# Shaping a minibinder against a winged helix DNA-binding protein

The surface that the binder covered was formed mainly by two helices of the target, a winged helix DNA-binding protein from an Actinomycetes bacterium. Together they presented a strip of hydrophobic side chains bordered by acidic and basic ones. The binder was a helical miniprotein of 71 residues.

Target sequence: MRKEVSSEDQAAQSIHLLSRHAHVLLILVKDPMVTIREISFVLDVTERTVLRILNQLEEQGFLRIERRGRNNSYRVLLDAESSSRFEKGCTVRDVVGLVKSQEHINEEPVEGI

Starting binder sequence: SRREEALRIMDLFLFLPGPSERALRKVGRELAEVAGEEEFERALDAAYRANGGKAKEVKEKIRRFFREAKQ

All structures and effects on binding described here came from computation, so they are presumably reasonable guesses, but none was measured.

At the start, the binder's first helix and the loop after it made most of the contacts. Its Ile9, Leu12, Phe13, Phe15 and Leu16 lay along the target's His23, Leu26, Ile27, Phe41 and Val42. Around this strip, binder Arg8 and Asp11 formed salt bridges with target Glu38 and Lys30, respectively, while binder Ser20 and Asn51 hydrogen-bonded to target Asp44 and Lys30. Each mutant was built on the working design, meaning the best one so far, and compared with it.

## F13W/R22H/E30H

The F13W/R22H/E30H mutant was a far poorer predicted binder than the starting design. Binder Phe13 had rested on target Phe41 and Val42, whereas binder Arg22 and Glu30 had no steady partners. The mutant could not be placed reliably on the target. Tryptophan may have been too bulky, though the histidines could also have contributed.

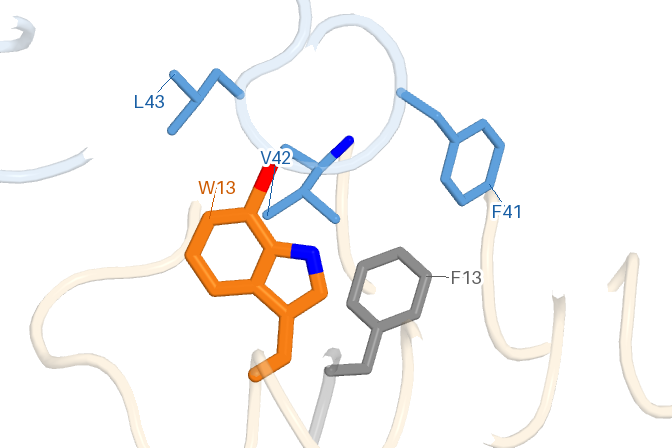
F13W is shown beside target Phe41, Val42 and Leu43, with the old side chain gray, the new one orange and the target's residues blue. Here and below, any dashes link polar atoms that lie close in one sampled model; a bond that most other predictions lack is treated as absent in the text.

## F15E/G52Y

With F15E/G52Y, predicted binding was sharply reduced. Binder Phe15 had covered target Leu26 and Lys30, while binder Gly52 only grazed target Glu103. No convincing binding mode remained. A carboxylate against leucine was a plausible liability, as was replacing a flexible loop glycine.

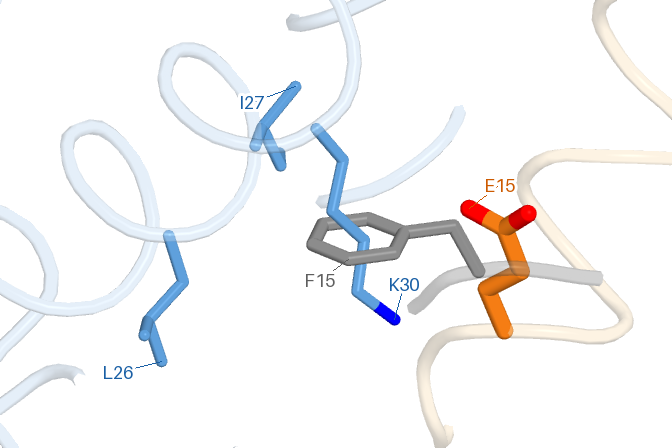
F15E is shown with target Leu26, Ile27 and Lys30.

## I9L/D11N

I9L/D11N ranked lower than the working design. Binder Leu9 kept the isoleucine's contacts with target Glu38 and Phe41, but neutral Asn11 hardly reached target Lys30, and the binder shifted. The missing salt bridge was the likelier cause, although neither change was tested alone.

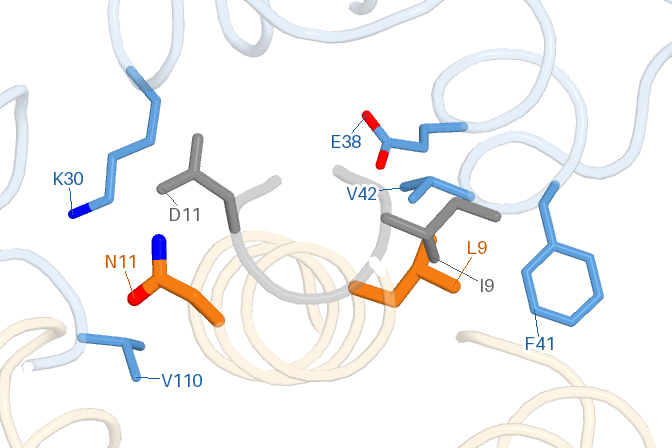
I9L/D11N is shown with target Lys30, Glu38, Phe41 and Val42.

## F13N/L16D/K54R

F13N/L16D/K54R was predicted to diminish binding greatly. Binder Phe13 had lain on target Phe41 and Val42, and binder Leu16 on target His23, Leu26 and Ile27; binder Lys54 merely brushed target Val99. The mutant's position became uncertain, probably because two hydrophobic contacts had been handed to polar groups, which are costly to strip of water.

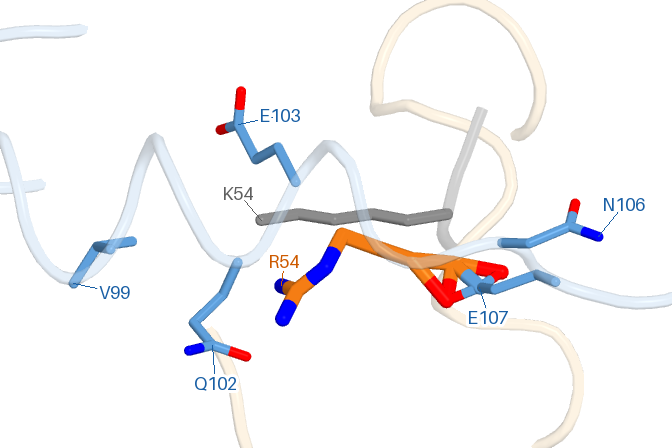
K54R is shown near target Val99, Gln102 and Glu103.

## R22K

R22K alone left predicted binding essentially unchanged, and was not kept. Neither arginine nor lysine engaged the target steadily from this spot on the binder's second helix. The binder moved and brought its Glu21 against target Glu8, with no evident benefit.

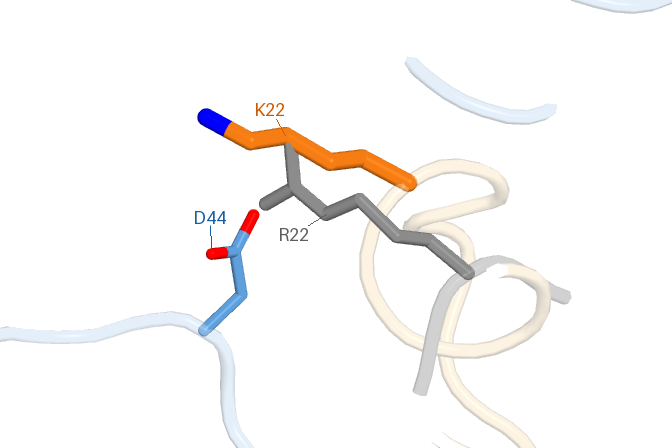
R22K is shown with target Asp44.

## E5M/R8I/F15K

The E5M/R8I/F15K mutant ranked far lower. Binder Glu5 had sat close to the like-charged target Glu38, Arg8 had paired with that same glutamate, and Phe15 had covered target Leu26 and Lys30. No reliable complex emerged. Any relief of repulsion was presumably outweighed by losing the salt bridge and putting one lysine beside another.

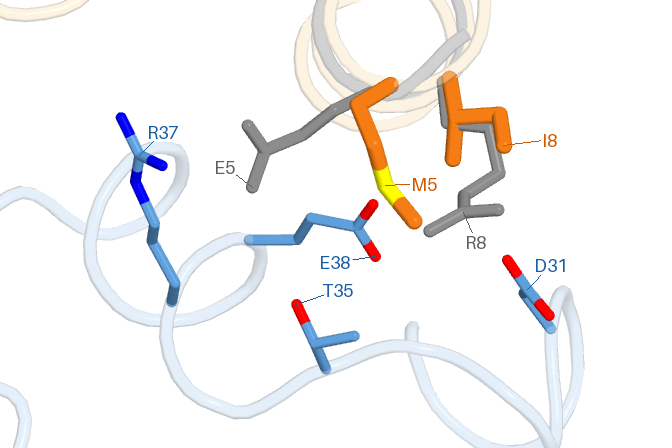
E5M/R8I, laid onto the earlier design's pose, is shown with target Asp31, Arg37 and Glu38.

## I9W

I9W gave a poorer predicted binder. Isoleucine at this first-helix position had touched both Glu38 and Phe41 of the target, but tryptophan kept only Phe41. One turn along, binder Leu12 traded target Ile27 for Lys30, suggesting that the large ring disturbed how the helix sat.

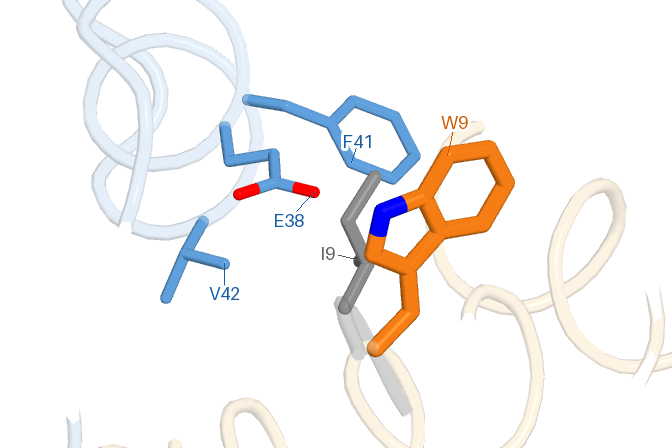
I9W is shown with target Glu38, Phe41 and Val42.

## I9V/P19V

Predicted binding was about the same with I9V/P19V, so the starting design stayed in place. Binder Val9 preserved the contacts with target Glu38 and Phe41, consistent with a compact, branched side chain sufficing there. Binder Pro19 had only skimmed target Val42, and its replacement had no steady partner. Binder Arg8 gained a salt bridge to target Asp31.

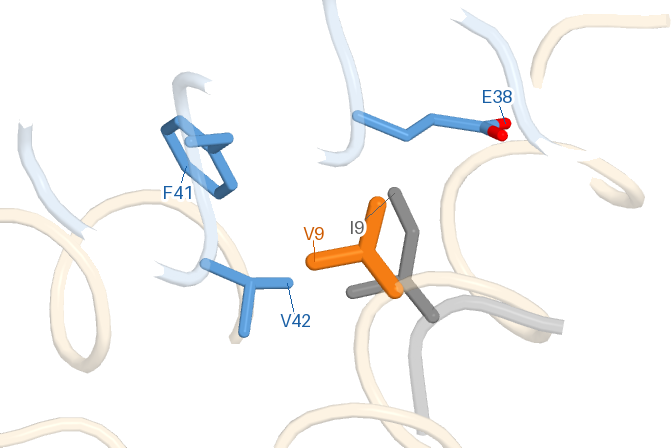
I9V is shown with target Glu38, Phe41 and Val42.

## R22K/K26R/V27L

R22K/K26R/V27L improved predicted binding and became the working design. None of these second-helix positions had made steady contact before. Now binder Arg26 and Leu27 both reached target Phe41, although Arg26 also approached the like-charged target Arg37. Binder Glu30 formed a salt bridge with that arginine, and binder Leu12 added target Lys30.

Binder Lys22 still had no partner and had made little difference alone. The gain therefore probably came from one or both of the other changes, whose longer side chains covered more of the target's aromatic ring.

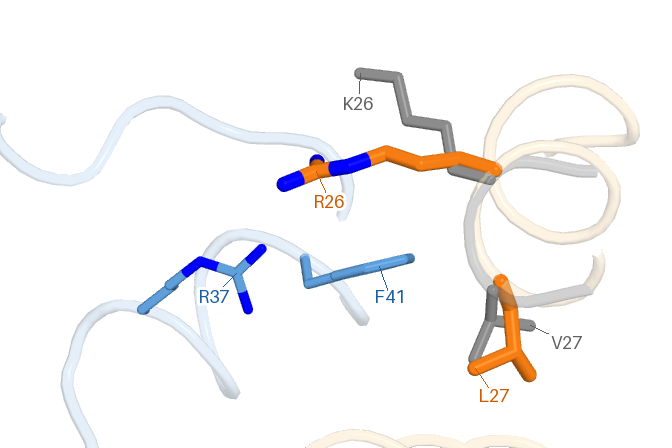
K26R/V27L is shown with target Arg37 and Phe41, the old binder laid onto the new pose.

## E5L/R8M/I9M

E5L/R8M/I9M made a much poorer predicted binder. In the working design, binder Glu5 paired with target Arg37, Arg8 paired with target Glu38, and Ile9 lay against target Glu38 and Phe41. The mutant found no dependable placement, plausibly because uncharged side chains could replace neither salt bridge.

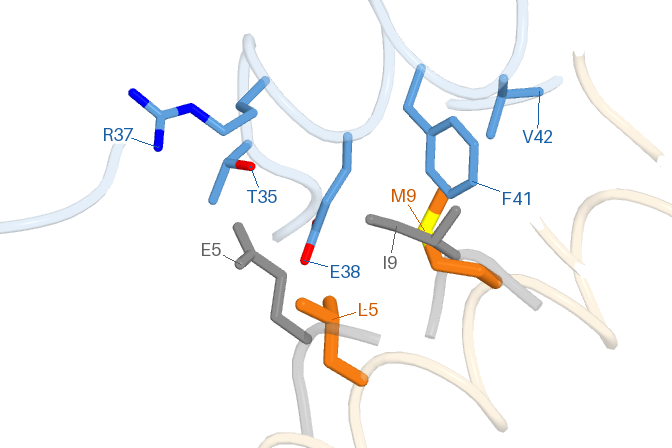
I9M and E5L are shown with target Arg37, Glu38, Phe41 and Val42.

## E5K

The single change E5K reduced predicted binding. Binder Glu5 had lain against both Arg37 and Glu38 of the target, attracted by one and repelled by the other. Lysine gave up Arg37 and scarcely touched Glu38, and the bridge from binder Glu30 to target Arg37 vanished too. Pairing with the arginine apparently mattered more than avoiding the neighboring acid.

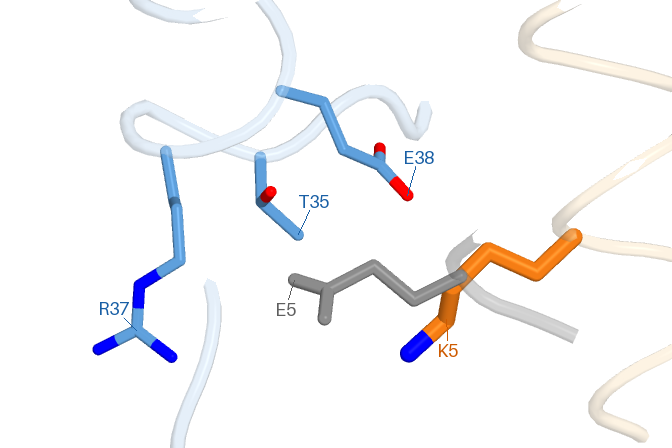
E5K is shown with target Thr35, Arg37 and Glu38.

## R8H/A23L/R26M

For R8H/A23L/R26M, predicted binding fell steeply. Binder His8 replaced the salt bridge to target Glu38 with hydrogen bonds to Glu38 and Asp31. Binder Leu23 reached target Phe41 and Asp44, where alanine had just grazed Phe41, and binder Met26 stayed on the ring without the arginine's repulsion.

However, the binder shifted, and its Ser20, Leu27 and Glu30 lost their holds on target Asp44, Phe41 and Arg37, respectively. The new contacts seemed to come at the expense of established ones.

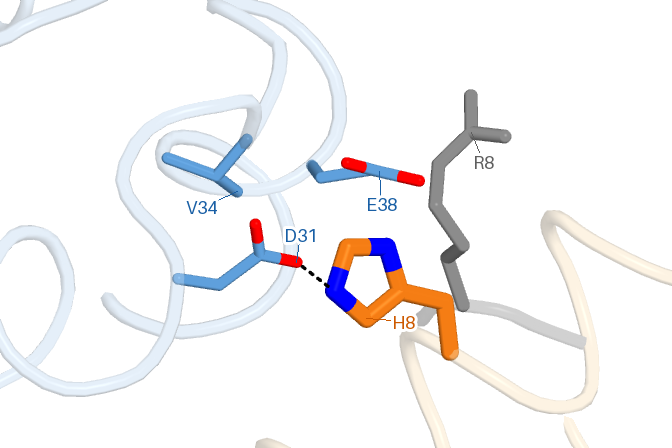
R8H is shown with target Asp31, Val34 and Glu38.

## L12F/S20A/K54I

L12F/S20A/K54I was predicted to diminish binding. Binder Phe12 kept the leucine's contacts with target Ile27, Lys30 and Val42 and added Asp31 and Val34, but the binder moved. Binder Ala20 could not make the serine's hydrogen bond to target Asp44, and position 54 remained marginal, grazing target Gln102 instead of Glu103. Either crowding or the lost bond could have been responsible.

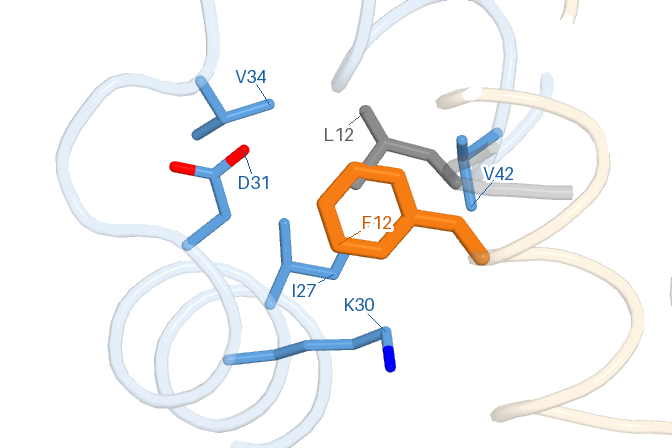
L12F is shown with target Ile27, Lys30, Asp31, Val34 and Val42.

## I9Y/L12V/P19I

I9Y/L12V/P19I ranked well below the working design, by a large margin. Binder Ile9 had met target Glu38 and Phe41, Leu12 had spanned target Ile27, Lys30 and Val42, and Pro19 had been peripheral. The mutant lacked a trustworthy binding mode. Enlarging one central side chain while shortening its neighbor may have spoiled the fit.

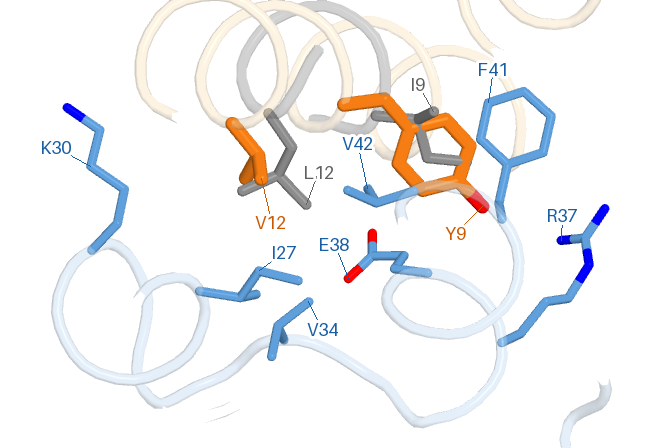
I9Y/L12V is shown with target Ile27, Lys30, Glu38, Phe41 and Val42.

## F13M

F13M yielded a better predicted binder and was carried forward. Methionine touched target Phe41 and Val42 just as phenylalanine had. Elsewhere, binder Lys22 gained a salt bridge to target Asp44, while binder Glu30 lost its bridge to target Arg37. These contacts did not clearly explain the gain; perhaps a flexible hydrophobic chain settled more easily than a rigid ring.

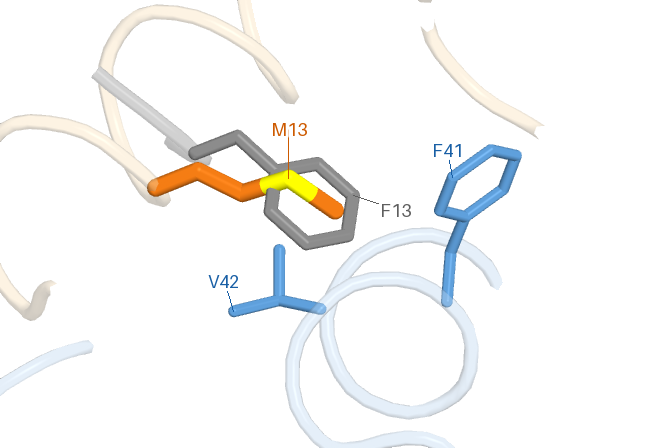
F13M is shown with target Phe41 and Val42.

## A6L/S20P

A6L/S20P was predicted to boost binding, and this mutant took over as the working design. In the first helix, binder Leu6 reached target Phe41, which alanine had not steadily touched. In the loop, binder Pro20 exchanged the serine's hydrogen bond for close packing against target Leu43 and Asp44.

Binder Ile9 also picked up target Val42, and binder Leu16 regained target Leu26. The broader nonpolar contact, perhaps helped by a stiffer loop, seemed to outweigh losing binder Lys22's salt bridge and bringing binder Arg2 near target Arg37. The two changes were not tested separately.

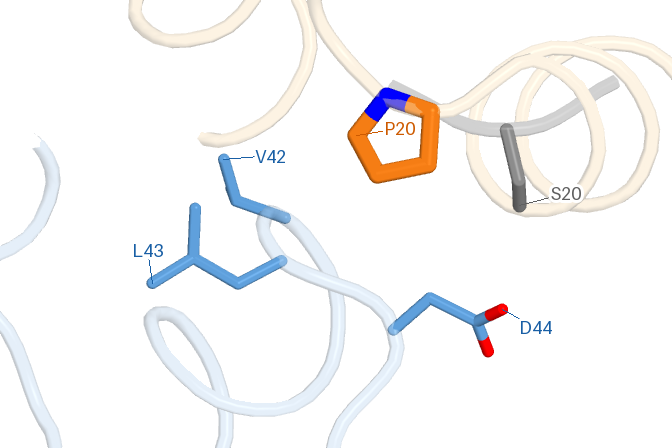
S20P is shown with target Val42, Leu43 and Asp44.

## I9F/D11P

With I9F/D11P came a far poorer predicted binder. Binder Phe9 retained target Glu38, Phe41 and Val42, but Pro11 gave up the salt bridge to target Lys30. Binder Pro17 gained target Leu18, while binder Leu12, Glu30 and Asn51 parted from target Ile27, Phe41 and Lys30, respectively. Proline lacks a backbone amide hydrogen and may have distorted the helix, though the bulkier residue at position 9 could have shared the blame.

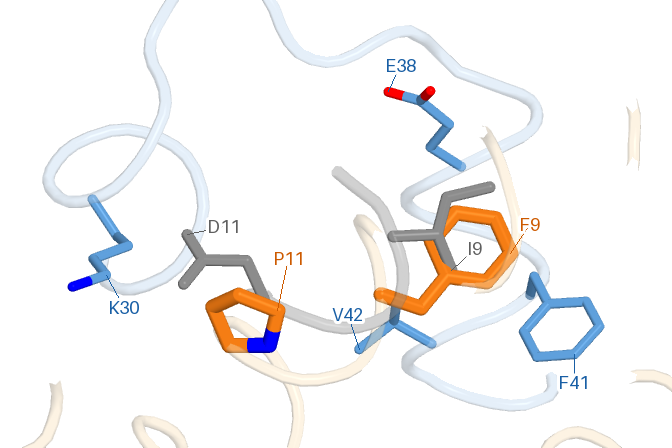
I9F/D11P is shown with target Lys30, Glu38, Phe41 and Val42.

## The final design

The best design overall carried A6L/F13M/S20P/R22K/K26R/V27L. It was a far better predicted binder than the start, and its interface was modelled with confidence.

Final binder sequence: SRREELLRIMDLMLFLPGPPEKALRRLGRELAEVAGEEEFERALDAAYRANGGKAKEVKEKIRRFFREAKQ

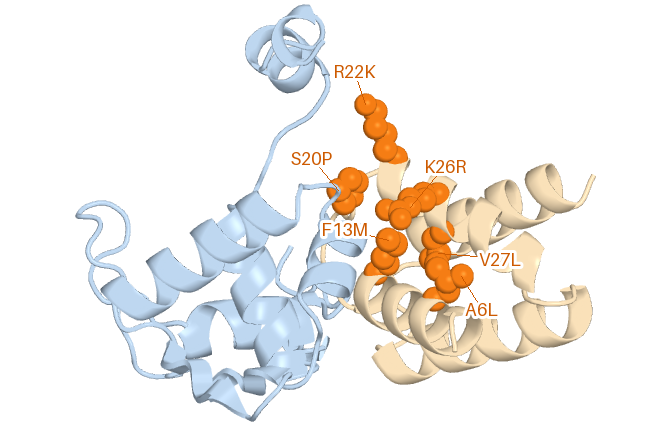
The whole final complex is shown with the target pale blue, the binder pale orange and the side chains that differ from the start as orange spheres.

## What this target wants from a binder

The predictions favored surrounding target Phe41 from two binder helices, with Leu6, Ile9 and Met13 on the first and Arg26, Leu27 and Glu30 on the second. Binder position 9 suited isoleucine or valine, and position 13 did better with methionine than phenylalanine. Binder Leu12, Phe15, Leu16 and Pro17 extended the nonpolar cover across target His23, Leu26, Ile27, Val42 and Val99, with Pro20 against target Leu43 and Asp44.

At the rim, the predictions favored complementary charges: binder Glu5 for target Arg37, Arg8 for target Glu38, and Asp11, supported by Asn51, for target Lys30. Every mutant that replaced one of those three charged residues ranked lower, although only position 5 was tested alone.

The changes to avoid, on this computed evidence, were lysine at binder position 5 and tryptophan at 9. With less certainty, because they came in combinations, the predictions also disfavored other aromatics at 9, a larger or smaller residue at 12, tryptophan at 13, polar or charged groups at 13, 15 and 16, and proline in the middle of the first helix.